The target was a PIN domain-containing protein from Betaproteobacteria.

Target sequence: MNSVLLDTSFLISFSDPARAHHTVAVQYYRECVQRQVPMYLSTIVISEFQVKQAINDLPLRNFVVLPFNVDHAMRCGLLIRDLARDPSDDRVRVKDDFKLMAQCDCEGIGHVISEDASTLAKYLDRSRESGAVSAKVVLLRNGFDSTWFENGQTRLVP

Starting binder sequence: SRDFRRLPREDREQAREARHVARMLLSGILPEERARRIVARARRNRSRAARFFVGQVEDMLAELERRGGEFSWAEQERVLSRIMRELLRRHFRR

Predicted structure:
Amino acid sequence: MNSVLLDTSFLISFSDPARAHHTVAVQYYRECVQRQVPMYLSTIVISEFQVKQAINDLPLRNFVVLPFNVDHAMRCGLLIRDLARDPSDDRVRVKDDFKLMAQCDCEGIGHVISEDASTLAKYLDRSRESGAVSAKVVLLRNGFDSTWFENGQTRLVP
Amino acid sequence: SRDFRRLPREDREQAREARHVARMLLSGILPEERARRIVARARRNRSRAARFFVGQVEDMLAELERRGGEFSWAEQERVLSRIMRELLRRHFRR
């Protein structure tokens, strides 16, 4: 694991000790800090999280804030065109998921850490299988798995 | 950008890895001393792709030394974009 993007479900689990996967979220956070793995905090995720809780309640100094820029927007449009949305999926959720996928592709972010396995994990898996977006999903519900960090740090240099 | 997409895949991958390092430097997460050690190790690889990595990180370290202060999130994006444009211009001789 050389880089991660954190979705809203991760941040909720990380910030609320009562969440079922809070301990796992803290374990991944601590490992990323210790290993100097960049933890990307998208402005898309910030806007969603800020509805319920102030983003400044998080340890922002340990996150890399990632604005959604024009390159990300153009890539997102192509992903939406090329990866058909399942009709049963929520349109708003899928649109935000594709924005995060586009950011991962544009920035070369190798992983997304999420509690949620529904739409984002599904579309990342499909995108990876078709060769479009290579990011992998790390799910909090599967527990903490230290094997994600094996060999990742040794590849920071070409 | 169109020039970035013209890079070979290996060069693009190394440029993205260097951008991770550069973003961590700008945000204050990665100490400059650690980044200098990463660059020293990368210099042992003489490939063109490794030169993209080294060039981007060194330009960022020079910017931090020149500036001497904190960067707003908007300033970080402008600096990252400028460094990439200059690196691509040197590569394509523009």
């Amino acid at each position: 694991m050389n880089s991660v993007l954190l979705d809203t479900s991760f941040l909720i689990s990380f910030s609320d000790p009562a969440r079922a996967h809070h301990t796992v979220a803290v374990q991944y956070y601590r490992e990323c800090v210790q290993r100097q793995v960049p933890m990307y905090l998208s402005t898309i995720v910030i806007s969603e999280f800020q509805v319920k809780q102030a983003i400044n309640d998080l340890p922002l100094r340990n996150f890399v804030v990632l604005p959604f820029n024009v390159d990300h927007a153009m890539r997102c449009g192509l992903l939406i065109r090329d990866l058909a949305r399942d009709p049963s999926d929520d349109r708003v959720r899928v649109k935000d998921d594709f924005k995060l996928m586009a950011q991962c592709d544009c920035e070369g972010i190798g992983h997304v850490i999420s509690e949620d396995a529904s739409t984002l994990a599904k579309y990342l898996d499909r995108s990876r299988e078709s060769g479009a977006v290579s990011a992998k999903v790390v799910l909090l519900r599967n527990g903490f798995d230290s094997t994600w960090f094996e060999n990742g740090q040794t590849r920071l240099v070409p | 950008s169109r020039d970035f997409r013209r890079l070979p895949r290996e060069d693009r991958e190394q440029a993205r890895e260097a951008r991770h390092v550069a973003r961590m430097l700008l945000s204050g997460i990665l100490p400059e001393e650690r980044a200098r050690r990463i660059v020293a190790r990368a210099r042992r690889n003489r490939s063109r792709a490794a030169r993209f990595f080294v060039g981007q990180v060194e330009d960022m370290l020079a910017e931090l030394e020149r500036r001497g202060g904190e960067f707003s999130w908007a300033e970080q994006e402008r600096v990252l974009s400028r460094i990439m444009r200059e690196l691509l211009r040197r590569h394509f001789r523009r």

Every structure and binding outcome here came from computation, not from experiment.

## Design 1: M60A/M84K

Neither M60, in the binder's third helix, nor M84, in its fourth, had a steady contact with the target. Introducing M60A/M84K gave an improvement in predicted binding, and this became the running best.

A60 made no lasting contact, but K84 formed a salt bridge with target D71. Binder R5 paired with target D105, although it also neared the like-charged R75. The added charge pairs may have helped, but neither change was tested alone.

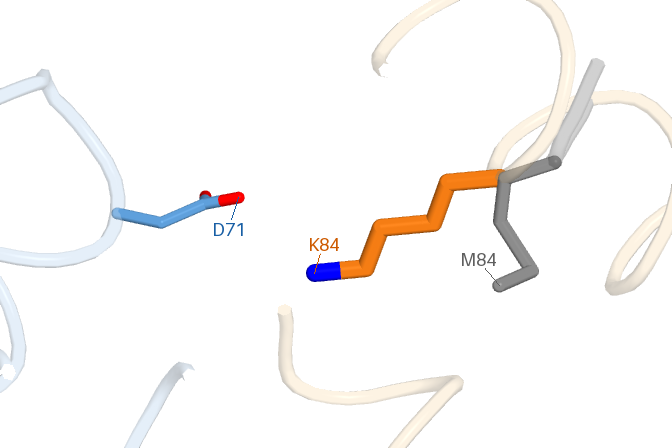
M84K beside target D71, with the old side chain gray, the new one orange and target residues blue. In every panel, a dashed line is a polar contact in that particular model; only those that persist from model to model count as bonds in the text.

## Design 2: S1D/E77R

Binder S1 grazed target D71, and E77, in the fourth helix, packed against target P67. S1D/E77R on the target: probable severe impairment of binding, as modelled.

The binder could not be placed reliably. An aspartate near D71 might be repelled, and arginine might fit poorly beside P67, but both were conjectures.

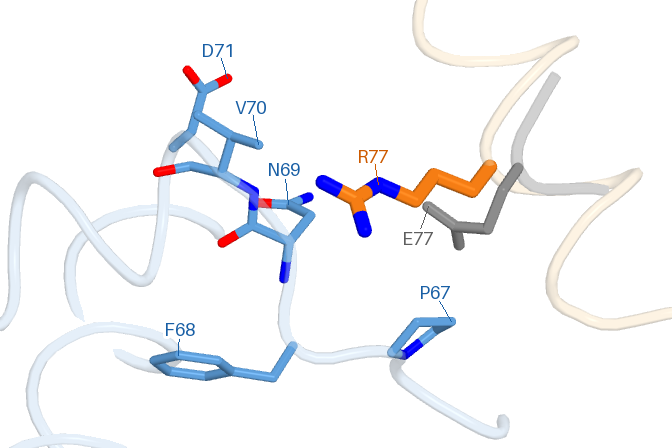
E77R laid onto the earlier pose, near target P67, N69 and D71.

## Design 3: E17D/R23L

In the binder's first helix, E17 hydrogen-bonded to target N2, while R23 lay against target Y40 and V64 and formed a salt bridge with E107. When E17D/R23L was introduced into the running best, predicted binding was greatly weakened.

No dependable pose emerged. Leucine cannot form the salt bridge, and the shorter aspartate may not have reached N2.

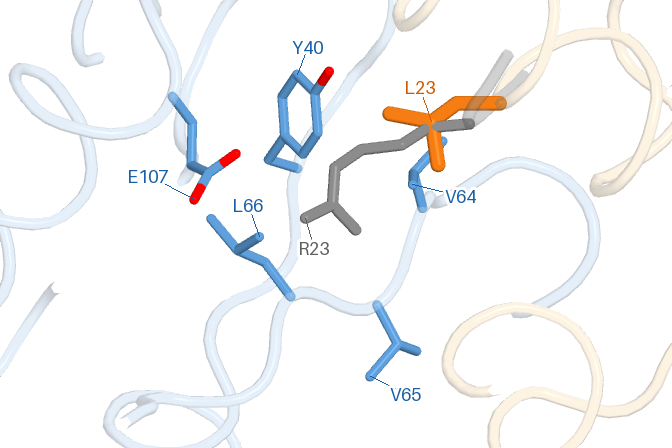
R23L near target Y40, V64 and E107.

## Design 4: I29V/I38F

Binder loop residue I29 rested on target N62 and F63, and I38, in the second helix, on target V157. The sequence containing I29V/I38F was predicted to bind more tightly and became the running best.

V29 kept only N62, and F38 packed against target L156. Binder E17, L30 and R34 also gained contacts with target L156, V157 and the P158 backbone, respectively. Fuller coverage of this hydrophobic tail plausibly outweighed losses elsewhere, including E17's bond to N2.

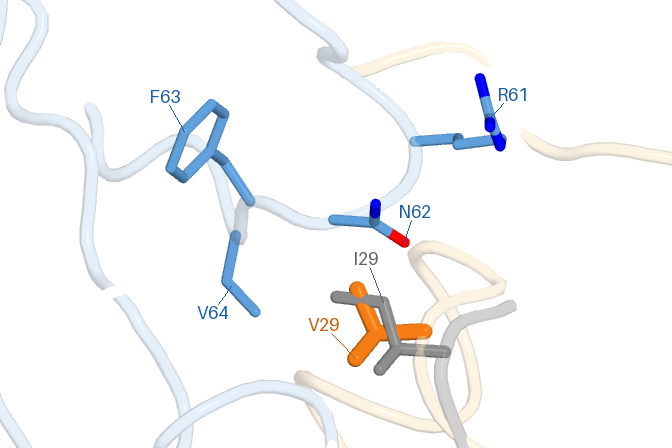
I29V beside target N62, F63 and V64.

## Design 5: R23K/S27R

Binder R23 still contacted target Y40 and E107, and S27, a turn further along the helix, brushed target V64. The computed annotation for R23K/S27R was strongly affinity-reducing.

The modelling found no trustworthy arrangement, even though lysine preserved the charge. Arginine's reach and flat guanidinium group may matter at 23, or the bulky R27 may have crowded the interface.

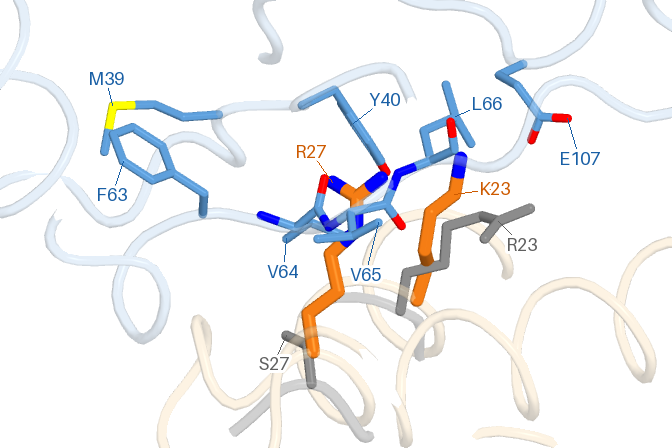
R23K/S27R laid onto the earlier pose, near target Y40, V64 and E107.

## Design 6: R5E/R41F

Binder R5 had no steady contact in the running best. R41, in the second helix, hydrogen-bonded to the backbone of target R155 and L156 and packed on P158. Introducing R5E/R41F brought a decline in predicted binding.

E5 stayed off the target. F41 lay against target V157 and P158, but its ring could not replace the hydrogen bonds. Binder E17 and H20 also lost target L156, suggesting that R41 had helped hold the tail in place.

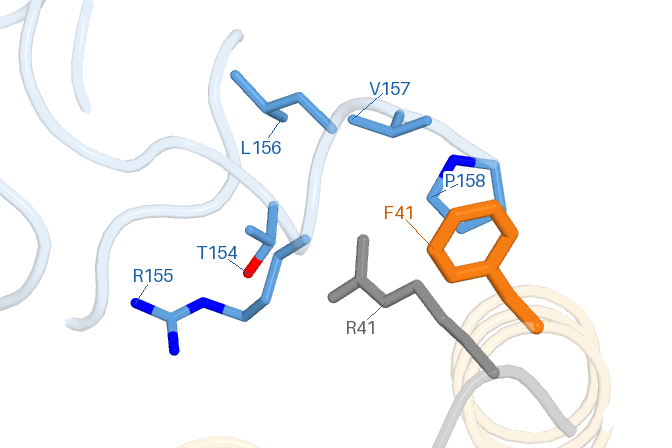
R41F beside target residues T154 to P158.

## Design 7: M24L/F38A

Binder M24, in the first helix, touched target P38, while binder F38 covered target L156. For M24L/F38A on the target, the prediction was a probable steep loss of binding.

There was no credible pose to inspect. Alanine removed most of the hydrophobic surface offered to L156, and branched leucine may have fitted less well than flexible methionine.

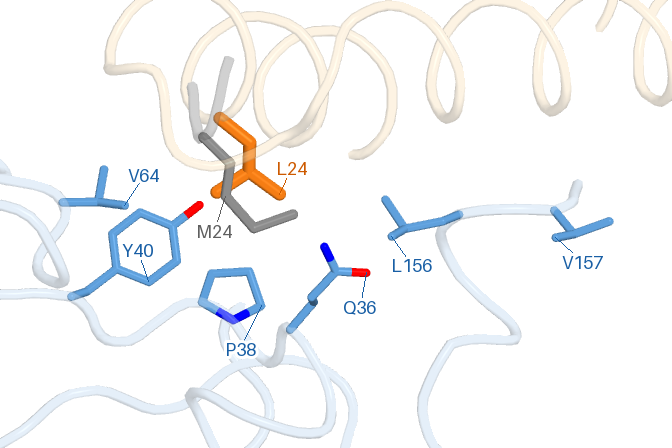
M24L near target Q36, P38 and Y40.

## Design 8: F38I/R41E

Binder F38 and R41 both engaged the target's tail, through L156 packing and backbone hydrogen bonds respectively. When F38I/R41E entered the running best, modelled binding was weakened.

I38 still reached target L156, but E41 had no stable contact. Glutamate cannot donate hydrogen bonds as arginine does. The same neighbouring contacts with L156 and V157 vanished as in design 6, pointing toward position 41 without clearing F38I.

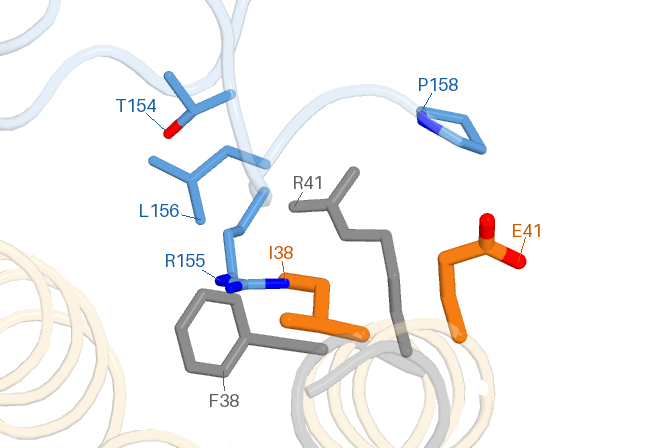
F38I/R41E near target R155, L156 and P158.

## Design 9: R16L/R19Y/R34F

In the binder's first helix, R16 hydrogen-bonded to the target D105 backbone and packed on E107 and G108, while R19 barely reached E107. Binder R34, in the second helix, hydrogen-bonded to target Q36 and the P158 backbone and packed on Q36 and V157. The sequence containing R16L/R19Y/R34F was predicted to bind far more loosely.

The pose shifted. Y19 packed against target E107 and hydrogen-bonded to it, but L16 retained only G108 and F34 only Q36. Losing hydrogen bonds at two separate patches probably cost more than the tyrosine supplied.

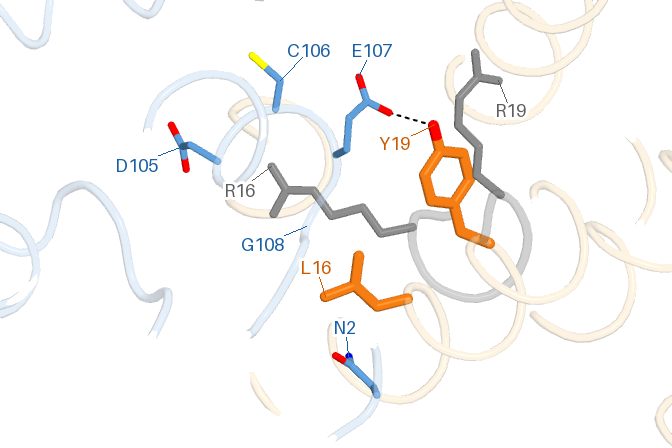
R16L/R19Y beside target residues D105 to G108.

## Design 10: R23Q/V29F

Binder R23 linked target Y40 and E107, and V29 sat against target N62. R23Q/V29F was annotated as sharply reducing predicted affinity.

No convincing complex was obtained. Glutamine is polar but has no charge to pair with E107, and phenylalanine may have been too large for the loop position.

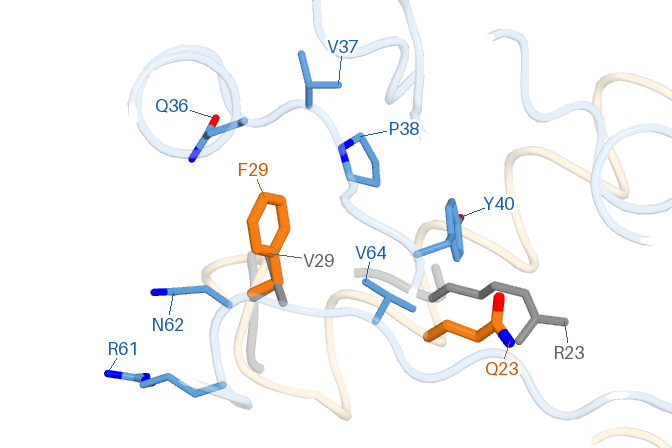
R23Q/V29F near target Y40, N62 and V64.

## Design 11: R16I/V29Y

Binder R16 engaged target D105, E107 and G108, while V29 touched only N62. Introducing R16I/V29Y produced a large decline in predicted binding.

Y29 hydrogen-bonded to the backbone of target C32 and V37 and packed on Q36, V37, N62 and V64. I16 kept just G108. The richer contacts did not rescue the design, perhaps because position 16 lost its hydrogen bond or because the ring at 29 was hard to accommodate.

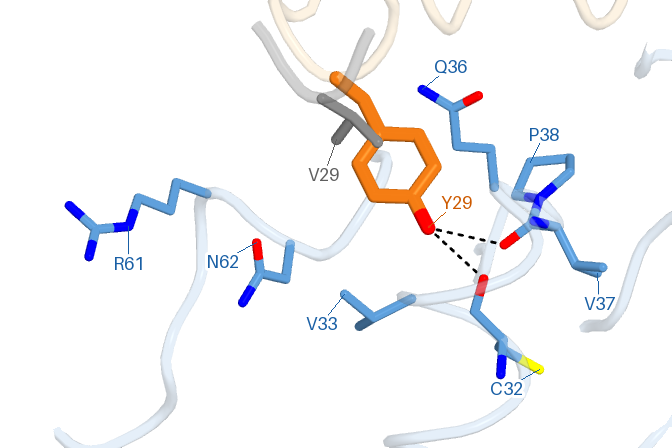
V29Y among target C32, Q36, V37 and N62.

## Design 12: R16F/R23V/R34M

These three binder arginines made polar contacts: R16 with the target D105 backbone, R23 with E107, and R34 with Q36 and the P158 backbone. R16F/R23V/R34M on the target: probable major impairment, by prediction.

F16 packed on target E107 and G108, V23 touched V64, and M34 only skimmed Q36. All those polar links were gone, and hydrophobic packing apparently could not replace them.

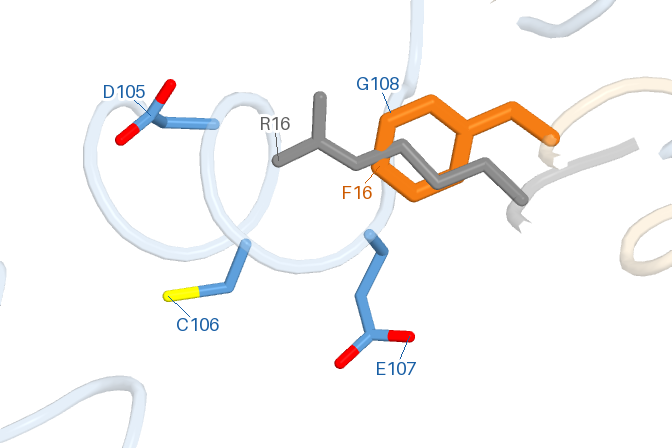
R16F beside target residues D105 to G108.

## Design 13: Q14A/R16Y/E17Q

In the binder's first helix, Q14 had no persistent contact, R16 bonded to the target D105 backbone and lay on E107 and G108, and E17 packed on target L156. When Q14A/R16Y/E17Q was introduced, predicted binding improved, giving a new running best.

Y16 packed along target C106, E107 and G108 and hydrogen-bonded to the C106 backbone. Q17 kept L156, and A14 stayed clear. Binder V21 gained target L156, and R5 packed on R75 and D105. Tyrosine offers both a ring and a hydrogen-bond donor, and neutral glutamine may suit a hydrophobic neighbour better than glutamate, but their contributions were not separated.

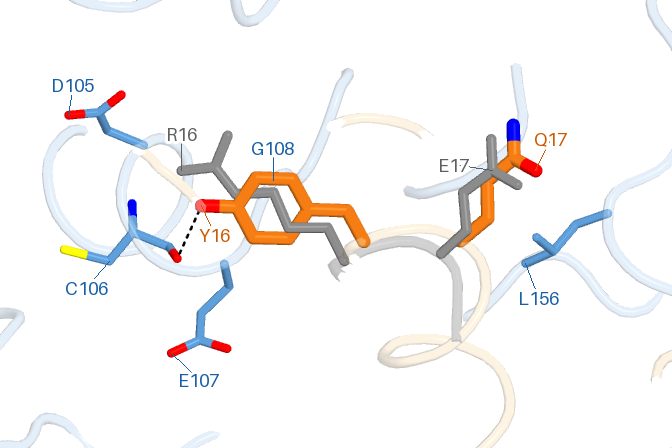
R16Y/E17Q near target C106, E107, G108 and L156.

## Design 14: L30V/R34K

Binder loop residue L30 packed on target Q36 and V157, as did R34, which also hydrogen-bonded to Q36 and the P158 backbone. The sequence containing L30V/R34K was expected to bind more loosely.

V30 scarcely met Q36. K34 kept its Q36 contacts but lost V157 and P158, and binder R37 and R41 also lost tail contacts. The shorter side chains seemed unable to span from Q36 to the tail.

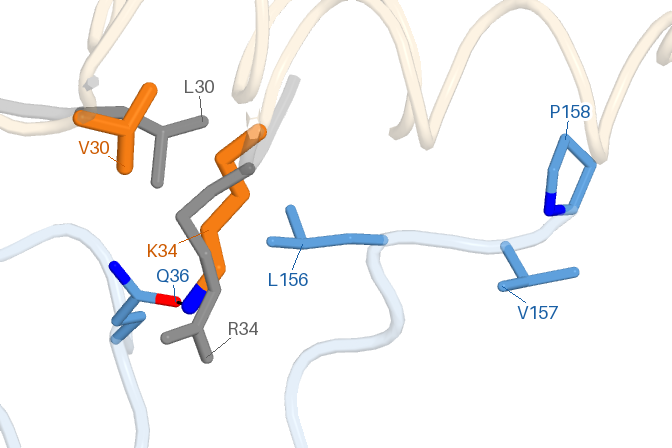
L30V/R34K near target Q36, V157 and P158.

## Design 15: Y16M/M24L

Binder Y16 lay along target C106 to G108 with a hydrogen bond to the backbone, and M24 touched target P38. The annotation for Y16M/M24L was a large drop in computed affinity.

M16 kept target E107 and G108 but lost C106, while L24 still met P38. Binder H20 lost target S3 and P38, and Q17 moved from L156 to R155 and the V157 backbone. The missing hydrogen bond may have unsettled the helix, though M24L could also have contributed.

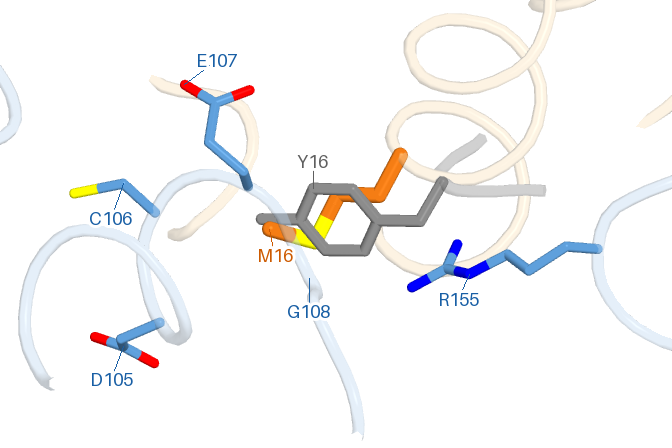
Y16M near target D105 to G108 and R155.

## What the predictions favor

Design 13 was the overall best, with a confidently modelled interface and far better predicted binding than the start. It carried Q14A/R16Y/E17Q/I29V/I38F/M60A/M84K.

Final sequence: SRDFRRLPREDREAAYQARHVARMLLSGVLPEERARRFVARARRNRSRAARFFVGQVEDALAELERRGGEFSWAEQERVLSRIKRELLRRHFRR

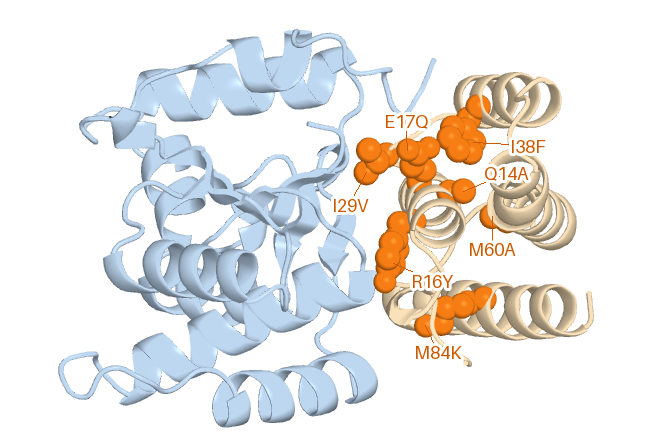
The final complex, with the target pale blue, the binder pale orange and changed side chains as orange spheres.

Every design combined changes, so these preferences are inferences. Along the binder's first helix, the predictions favored a long side chain at 16 that could both pack and donate a hydrogen bond to the target backbone at D105 or C106. Tyrosine and arginine did this, whereas leucine, isoleucine, phenylalanine and methionine appeared only in much poorer designs. Arginine was favored at 23, against target Y40 and E107, and methionine at 24, against P38. Binder R19 also paired with E107, and H20, never varied, hydrogen-bonded to Y40 and the G108 backbone.

At the target's tail, R155 to P158, the predictions favored hydrophobic cover from binder V21, L30 and F38, with Q17 alongside and arginines at 34 and 41 bonding to the backbone. A small hydrophobic residue suited 29, beside target N62 and V64. Binder W73 and E77 rested on target V65 and P67, and R5 paired with D105, while the K84 salt bridge was absent from the final model.

The predictions argued against aromatic rings at 29, shorter side chains at 30 and 38, replacing the arginines at 23, 34 and 41, and trading hydrogen bonds to the target's backbone for hydrophobic packing alone.